Side-chain changes in a minibinder against a Hymenobacter PepSY-like protein

Target sequence: MDILNMKRIVALLFCCALTSHLYAQTYLAKNAMRTREIPVPKNVVKKFKRTYPNAHIDSCYVYGNVEAKEEHYMFYSRQQNRVLNVAFDRHCAFTESKTEISIEELPIALQKTISQNSFHAESIGKVFKLVGSRRKNEIEYLVECFTNYQGNQLKIPMYFNAAGFGANPGFR

Starting binder sequence: MIKSLEEAKERAKQAKTPEELLELLDLVKQFAVAEGVDEEEAEKEVERLFDEVSKKHNFFIFKV

In silico complex, binder last:
């Protein structure tokens, strides 16, 4: 096993964290830039802090093709104990966000879909509003659904549009 | 709702953001382990999918 394969194996081991949000933050924090110790452009940090003055930044990482100057800076943060993950490009333009909201903040049609539970979840976890350029600037929602699969509890991310119909990441 | 390992893999290949990819790869591992796949083998499959999707979309550039 060469060093490159070992680094990839180590990076992927942290994808098994307790929750999918925590998995993402744990994995990225181990393998990406840290906000407090790694140089993130000061203008990008200032943009985040001006936009979200009450948020606590947990970490920041860069992704995208830095050599092609297509890098994005993702801030993992919390505001009032709710998840607030926001990305800006190298020019401080907003590119995407994942924000935790309550079920009551969902579109009414989606609230109805969830209450009908036609997808048979045992329980509902956190709910997120998703915005971003890779979603053609459409708003989508992520609902964490817990289910039993062969005696094991799984946390399944379900994606919906505002009308309460399922959204497939590739279908958009 | 995603109902199987194969469906989870297919959805992960269609992820549009790094956060979606990591979310769906976590689900792939959950299904594989629940179906009795050895954890090391499940991690190898997750790594293969991560590399495939990241290369296709240029999702991850790790800075030291």
């Amino acid at each position: 096993m060469d060093i490159l394969n070992m680094k990839r194996i180590v990076a992927l081991l942290f994808c098994c964290a307790l929750t999918s949000h925590l998995y993402a933050q744990t994995y990225l924090a181990k393998n990406a830039m840290r906000t407090r110790e790694i140089p993130v452009p000061k203008n990008v940090v200032k943009k985040f802090k001006r936009t979200y003055p009450n948020a606590h930044i947990d970490s920041c990482y860069v992704y995208g093709n830095v050599e092609a100057k297509e890098e994005h800076y993702m801030f993992y943060s919390r505001q009032q104990n709710r998840v607030l993950n926001v990305a800006f490009d190298r020019h401080c333009a907003f590119t995407e966000s994942k924000t935790e909201i309550s079920i009551e903040e969902l579109p009414i049609a989606l609230q109805k879909t969830i209450s009908q539970n036609s997808f048979h979840a045992e329980s509902i976890g956190k709910v997120f509003k998703l915005v971003g350029s890779r979603r053609k600037n459409e708003i989508e929602y992520l609902v964490e659904c817990f289910t039993n699969y062969q005696g094991n509890q799984l946390k399944i991310p379900m994606y919906f549009n505002a009308a309460g119909f399922g959204a497939n990441p590739g279908f958009r | 709702m995603i109902k199987s390992l194969e469906e989870a893999k297919e959805r992960a290949k269609q992820a549009k953001t790094p956060e979606e990819l990591l979310e769906l790869l976590d689900l792939v591992k959950q299904f594989a382990v629940a179906e009795g796949v050895d954890e090391e083998e499940a991690e190898k499959e997750v790594e293969r999918l991560f590399d495939e999707v990241s290369k296709k979309h240029n999702f991850f550039i790790f800075k030291v």

The target was a beta-lactamase-inhibitor-like PepSY-like domain-containing protein from Hymenobacter. The 64-residue binder laid its second helix across target strands bearing Tyr63, Tyr76, Lys98, Tyr149 and a largely hydrophobic stretch from Leu154 to Tyr159. Every structure and binding outcome described here was predicted by computation, not measured. Each round altered the best design so far, called the parent, and its changes were kept only if the variant ranked better.

Round 1 combined A34G in the second helix with F59P and I61T in the binder's strand, and ranked far worse. The model could not place this variant reliably, so contacts offered no explanation. Glycine in a helix and proline in a strand may both have destabilized the backbone.

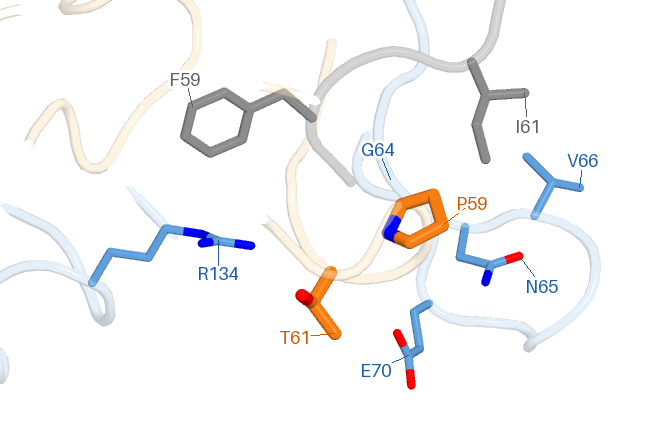
I61T and F59P are overlaid on the parent's pose near target Gly64, Val66 and Arg134, with old side chains gray, new ones orange and target residues blue. These views use one predicted model apiece and draw its polar contacts as dashes; the description keeps to bonds found in a majority of the models.

Round 2 introduced E19H and F62Y, which together were predicted to bind better and were kept. In the second helix, His19 preserved the hydrogen bond to target Tyr76 and also met Tyr63 and Met74, surroundings that probably suited a ring better than a carboxylate. In the strand, Tyr62 paired backbones with target Val62, whereas phenylalanine had lacked a steady partner. The binder shifted, gaining hydrogen bonds to target Asn65 and Val66.

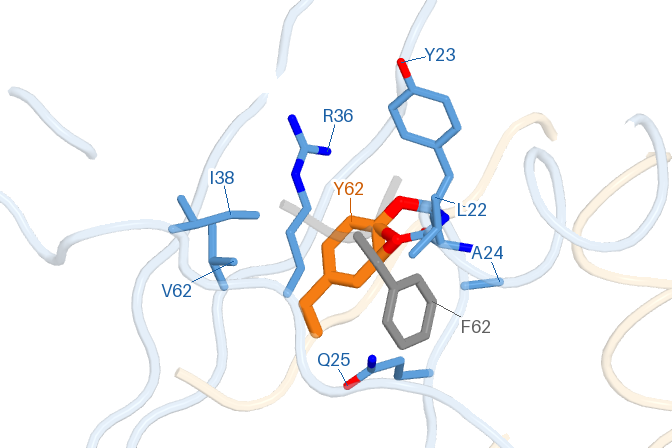
F62Y is shown near target Arg36, Ile38 and Val62, with the parent overlaid on the new pose.

In round 3, L22Y, F60S and I61L ranked far worse. The strand's Phe60 had lain along target residues Val62 to Val66, bonding to the Gly64 backbone, but serine only grazed Gly64. Leu61 lost target Tyr61, and the shifted binder lost the His19 contacts. Tyr22 reached target Tyr27, apparently too little compensation.

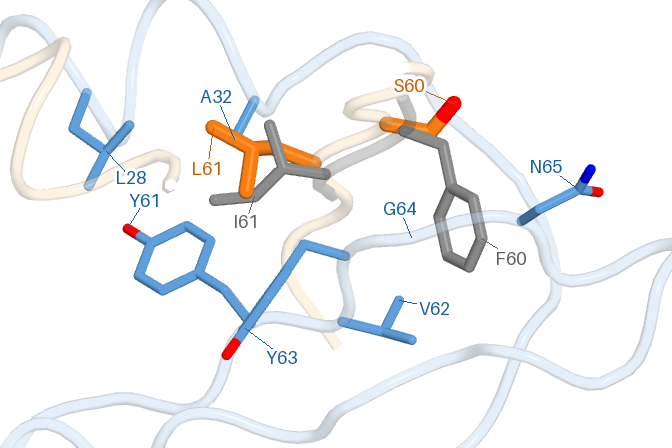
I61L and F60S appear beside target Tyr61 through Asn65.

The round 4 variant, Q30F, E35M and K63Y, was far less likely to bind, by the model. The second helix lost hydrogen bonds from Gln30 to the target's Lys155 backbone and from Glu35 to target Tyr149, which the nonpolar replacements could not reproduce. The binder adopted a different pose, with position 63 meeting target Val40 instead of Tyr61.

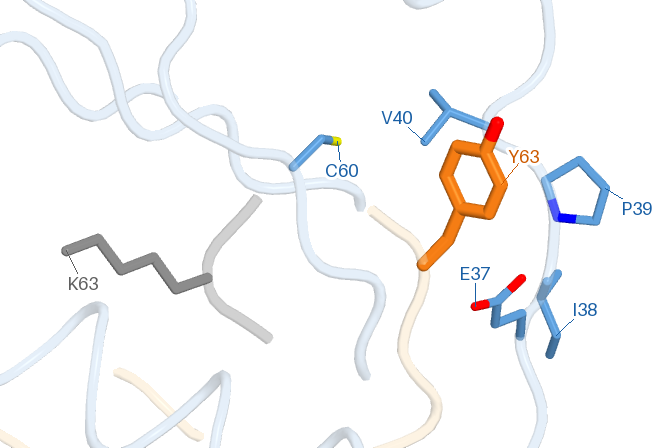
K63Y is shown near target Val40 and Cys60, with the parent overlaid on the new pose.

Round 5 tried M1N, F31M and A34M, and ranked worse. The binder's N-terminal Met1 had nestled among target Phe119, Thr147, Ile156 and Met158, a mostly nonpolar patch that asparagine largely vacated. Both new methionines maintained contact with target Tyr149, but the binder's Gln30 hydrogen bond disappeared.

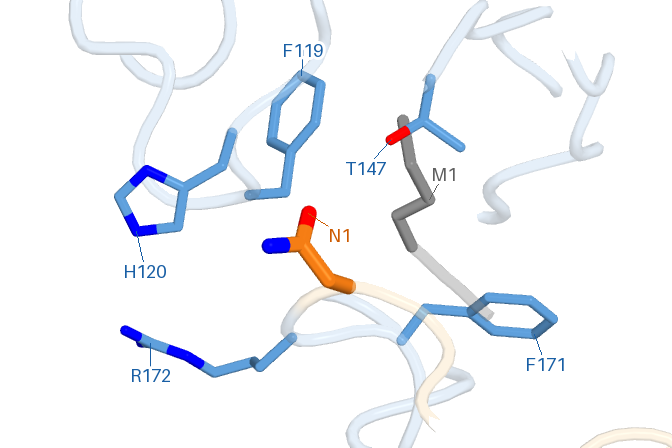
M1N is shown near target Phe119 and Thr147, with the parent overlaid on the new pose.

With L25N, E47W and F60P, round 6 was predicted to bind worse. Proline, which lacks an amide hydrogen, lost Phe60's backbone bond to target Gly64 and most of its packing. This plausibly outweighed a new contact between Trp47, in the third helix, and target Lys30. Position 25 stayed off the interface.

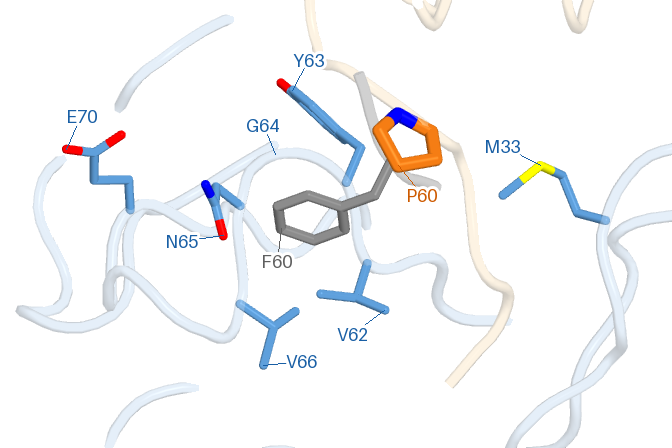
F60P appears beside target Val62 through Val66.

Round 7, L22M and E23Q, ranked about the same and was not kept. In the second helix, position 23 traded a salt bridge with target Lys98 for a hydrogen bond to Tyr159, suggesting that the charge was dispensable. Met22, like leucine, only brushed the target.

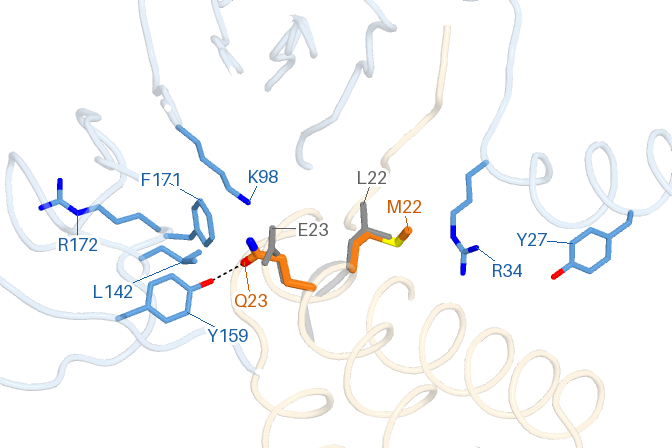
E23Q and L22M appear with target Arg34, Lys98 and Tyr159.

Round 8 brought L5V, Q30M and I61V, and was predicted to bind far worse. Met30 could not hydrogen-bond to the target's Lys155 backbone, and the shorter Val61 retained target Tyr63 but lost Tyr61. Either loss could have mattered, whereas Leu5, in the first helix, had been peripheral.

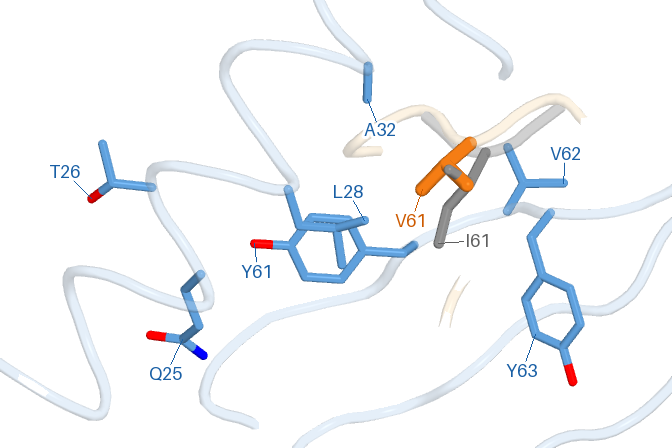
I61V appears beside target Tyr61, Val62 and Tyr63.

In round 9, F31W, N58Y and I61Y ranked far worse. No reliable placement emerged. In the parent, Phe31 had rested against target Tyr149 and Leu154, and the loop residue Asn58 had bonded to target Val66 and Glu67. The larger rings may not have fitted.

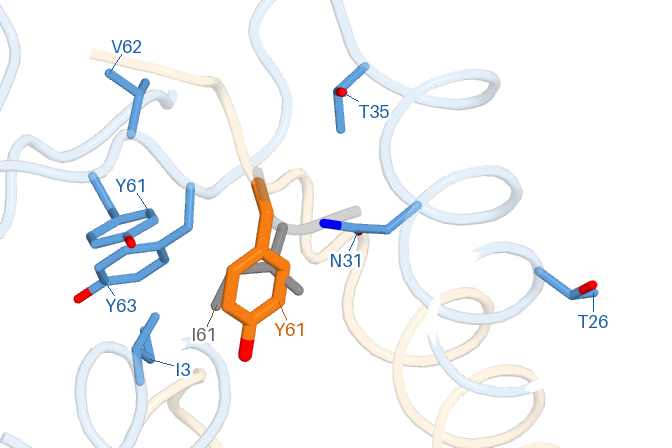
I61Y is drawn with target Tyr61, Val62 and Tyr63.

F50R and K63I left the round 10 variant less likely to bind, by the model. Arg50, in the third helix, only skimmed target Met33, and Ile63 preserved lysine's contact with target Tyr61. The cost may have been indirect, since His19 lost its bond to target Tyr76 and Ile61 its contact with target Tyr63.

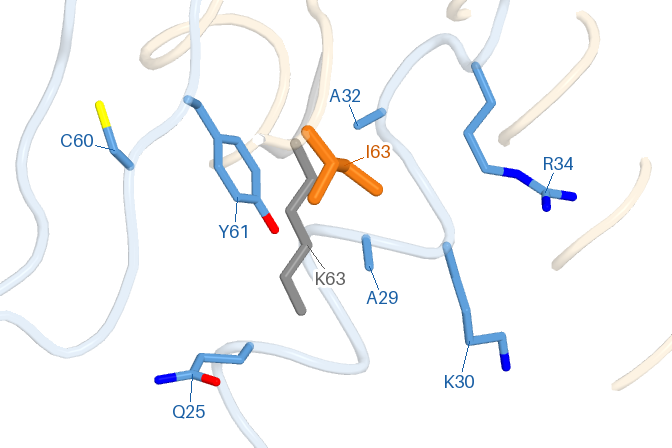
K63I appears near target Arg34, Cys60 and Tyr61.

Round 11 combined P18L, L27F and E43R, and ranked worse. In the second helix, Leu18 still met target Tyr63 and Phe27 added target Leu154, while Arg43 in the third had no steady partner. However, Met1 lost target Met158 and Ala34 its backbone bond to target Asn152, perhaps because added bulk disturbed the fit.

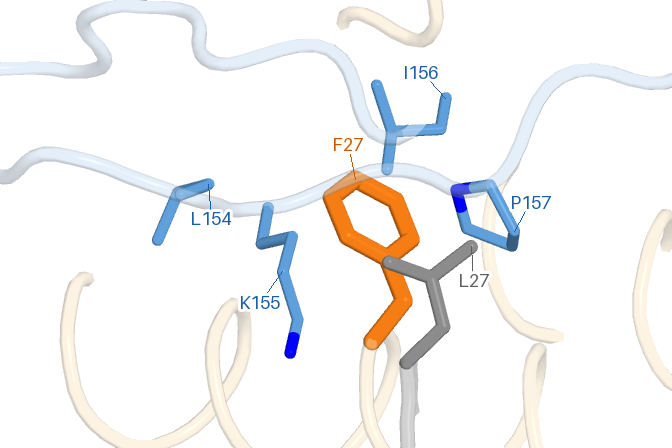
L27F appears beside target Leu154 through Pro157.

The round 12 changes, S4A, D26E and E35D, were predicted to weaken binding. Asp35 hydrogen-bonded to target Tyr149 and Gln150, Glu26 reached target Leu28, and Ala4 remained marginal. The likelier problem was a shift that drew Met1 away from target Thr147, Ile156 and Met158.

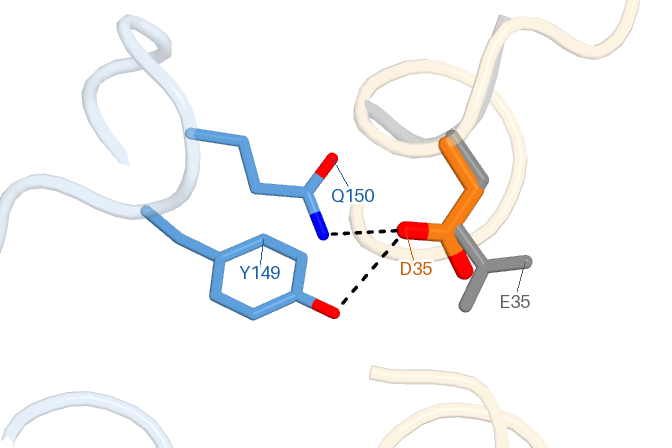
E35D is shown near target Tyr149 and Gln150, with the parent overlaid on the new pose.

Round 13 reversed charges with E20K and E47R and ranked level with the parent, which was retained. Lys20, in the second helix, gained a salt bridge to target Glu140 and a hydrogen bond to Ser133, while Arg47 stayed unengaged. The cost of desolvating these polar groups may have offset their pairing.

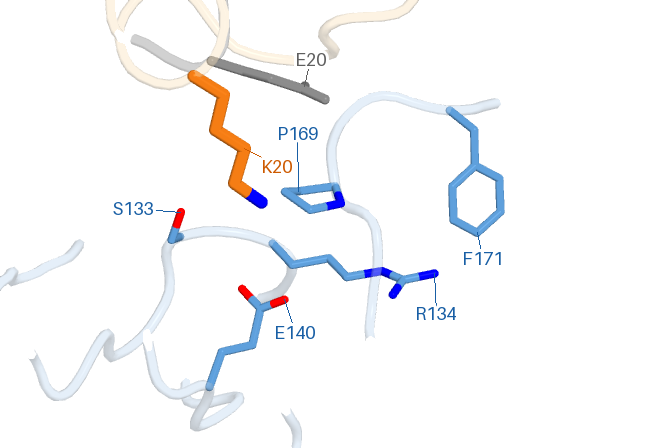
E20K appears with target Ser133, Glu140 and Pro169.

In round 14, L25Y and I61S ranked far worse. Tyr25 found no steady target partner. Ser61 gave up isoleucine's packing against target Tyr61 and Tyr63 and paired backbones with Gly64, while the binder's bonds to target Asn65 and Val66 vanished. The strand appeared to have slipped without its hydrophobic anchor.

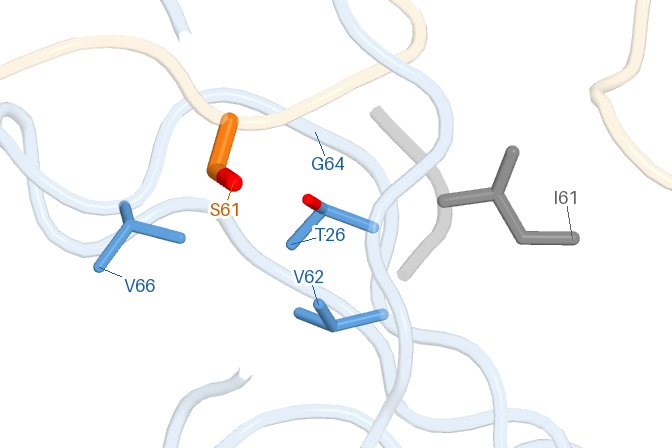
I61S is shown near target Val62, Gly64 and Val66, with the parent overlaid on the new pose.

Round 15 tested M1Y, L22E and E47M, and was predicted to bind worse. Of Met1's target partners, Tyr1 retained only Met158, suggesting that a rigid ring fitted less well than a flexible chain. New contacts from Glu22 to target Thr26 and from Met47 to target Asn31 did not rescue the variant.

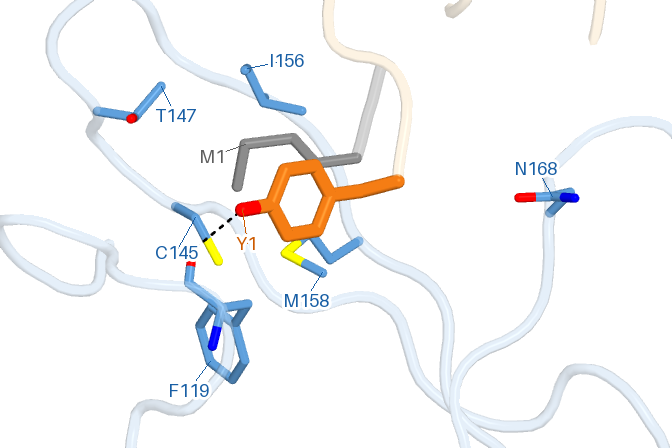
M1Y appears among target Phe119, Thr147, Ile156 and Met158.

With T17N, L22M and F59L, the round 16 variant was more likely to bind, by the model, and became the parent. In the loop before the second helix, Asn17 hydrogen-bonded to target Glu96 and the Ser133 backbone, where threonine had made no lasting contact. Met22 now lay against target Ala29 and Tyr61, while Leu59 remained marginal. The Asn17 bonds offered a plausible explanation, although no change was tested alone.

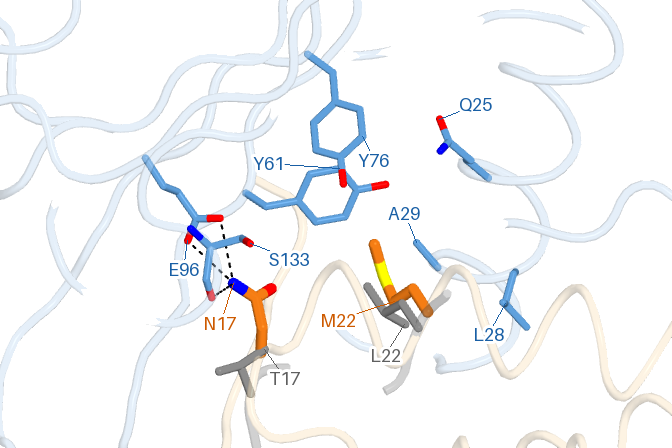
L22M and T17N appear with target Ala29, Tyr61, Glu96 and Ser133.

Round 17 introduced E23Q, L24W and E35D, which ranked better and were kept. Unlike leucine, Trp24 reached from the second helix to target Pro157 and Tyr159, ring surfaces well suited to an indole. Gln23 gave up the salt bridge to target Lys98 but still bonded to Tyr159, and Asp35 preserved the bond to target Tyr149. Tryptophan was the likeliest contributor, though its effect was not isolated.

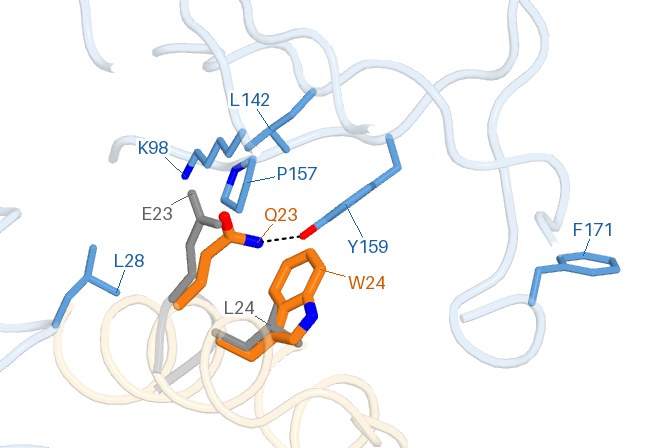
E23Q and L24W appear with target Lys98, Pro157 and Tyr159.

This design was the best overall, carrying T17N, E19H, L22M, E23Q, L24W, E35D, F59L and F62Y. It ranked far better than the start, with a confidently predicted interface.

Final binder sequence: MIKSLEEAKERAKQAKNPHELMQWLDLVKQFAVADGVDEEEAEKEVERLFDEVSKKHNLFIYKV

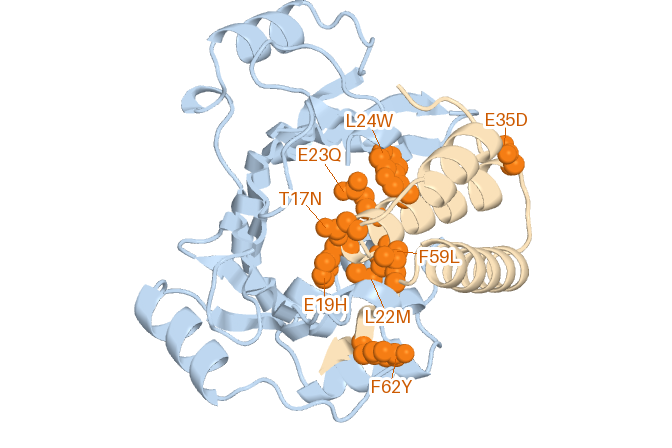
The final complex is shown with the target pale blue, the binder pale orange and side chains differing from the start as orange spheres.

Taken together, the predictions favored a binder strand paired with the target backbone between Cys60 and Val66, carrying aromatic side chains at positions 60 and 62 and isoleucine at 61. Along the binder's second helix, they favored rings at His19, against target Met74 and Tyr76, and at Trp24, against target Pro157 and Tyr159. They also favored hydrogen-bonding side chains at binder positions 17, 23, 30 and 35, facing target Glu96, Tyr159, the Lys155 backbone and Tyr149 respectively, and a flexible, hydrophobic Met1.

The predictions disfavored proline or small polar residues in the strand, nonpolar replacements for Gln30, and asparagine or tyrosine at position 1. Every variant that replaced Ile61, even with leucine or valine, ranked far worse. Because changes always came in groups, these preferences remained inferences, but new peripheral contacts repeatedly failed to make up for the loss of established ones.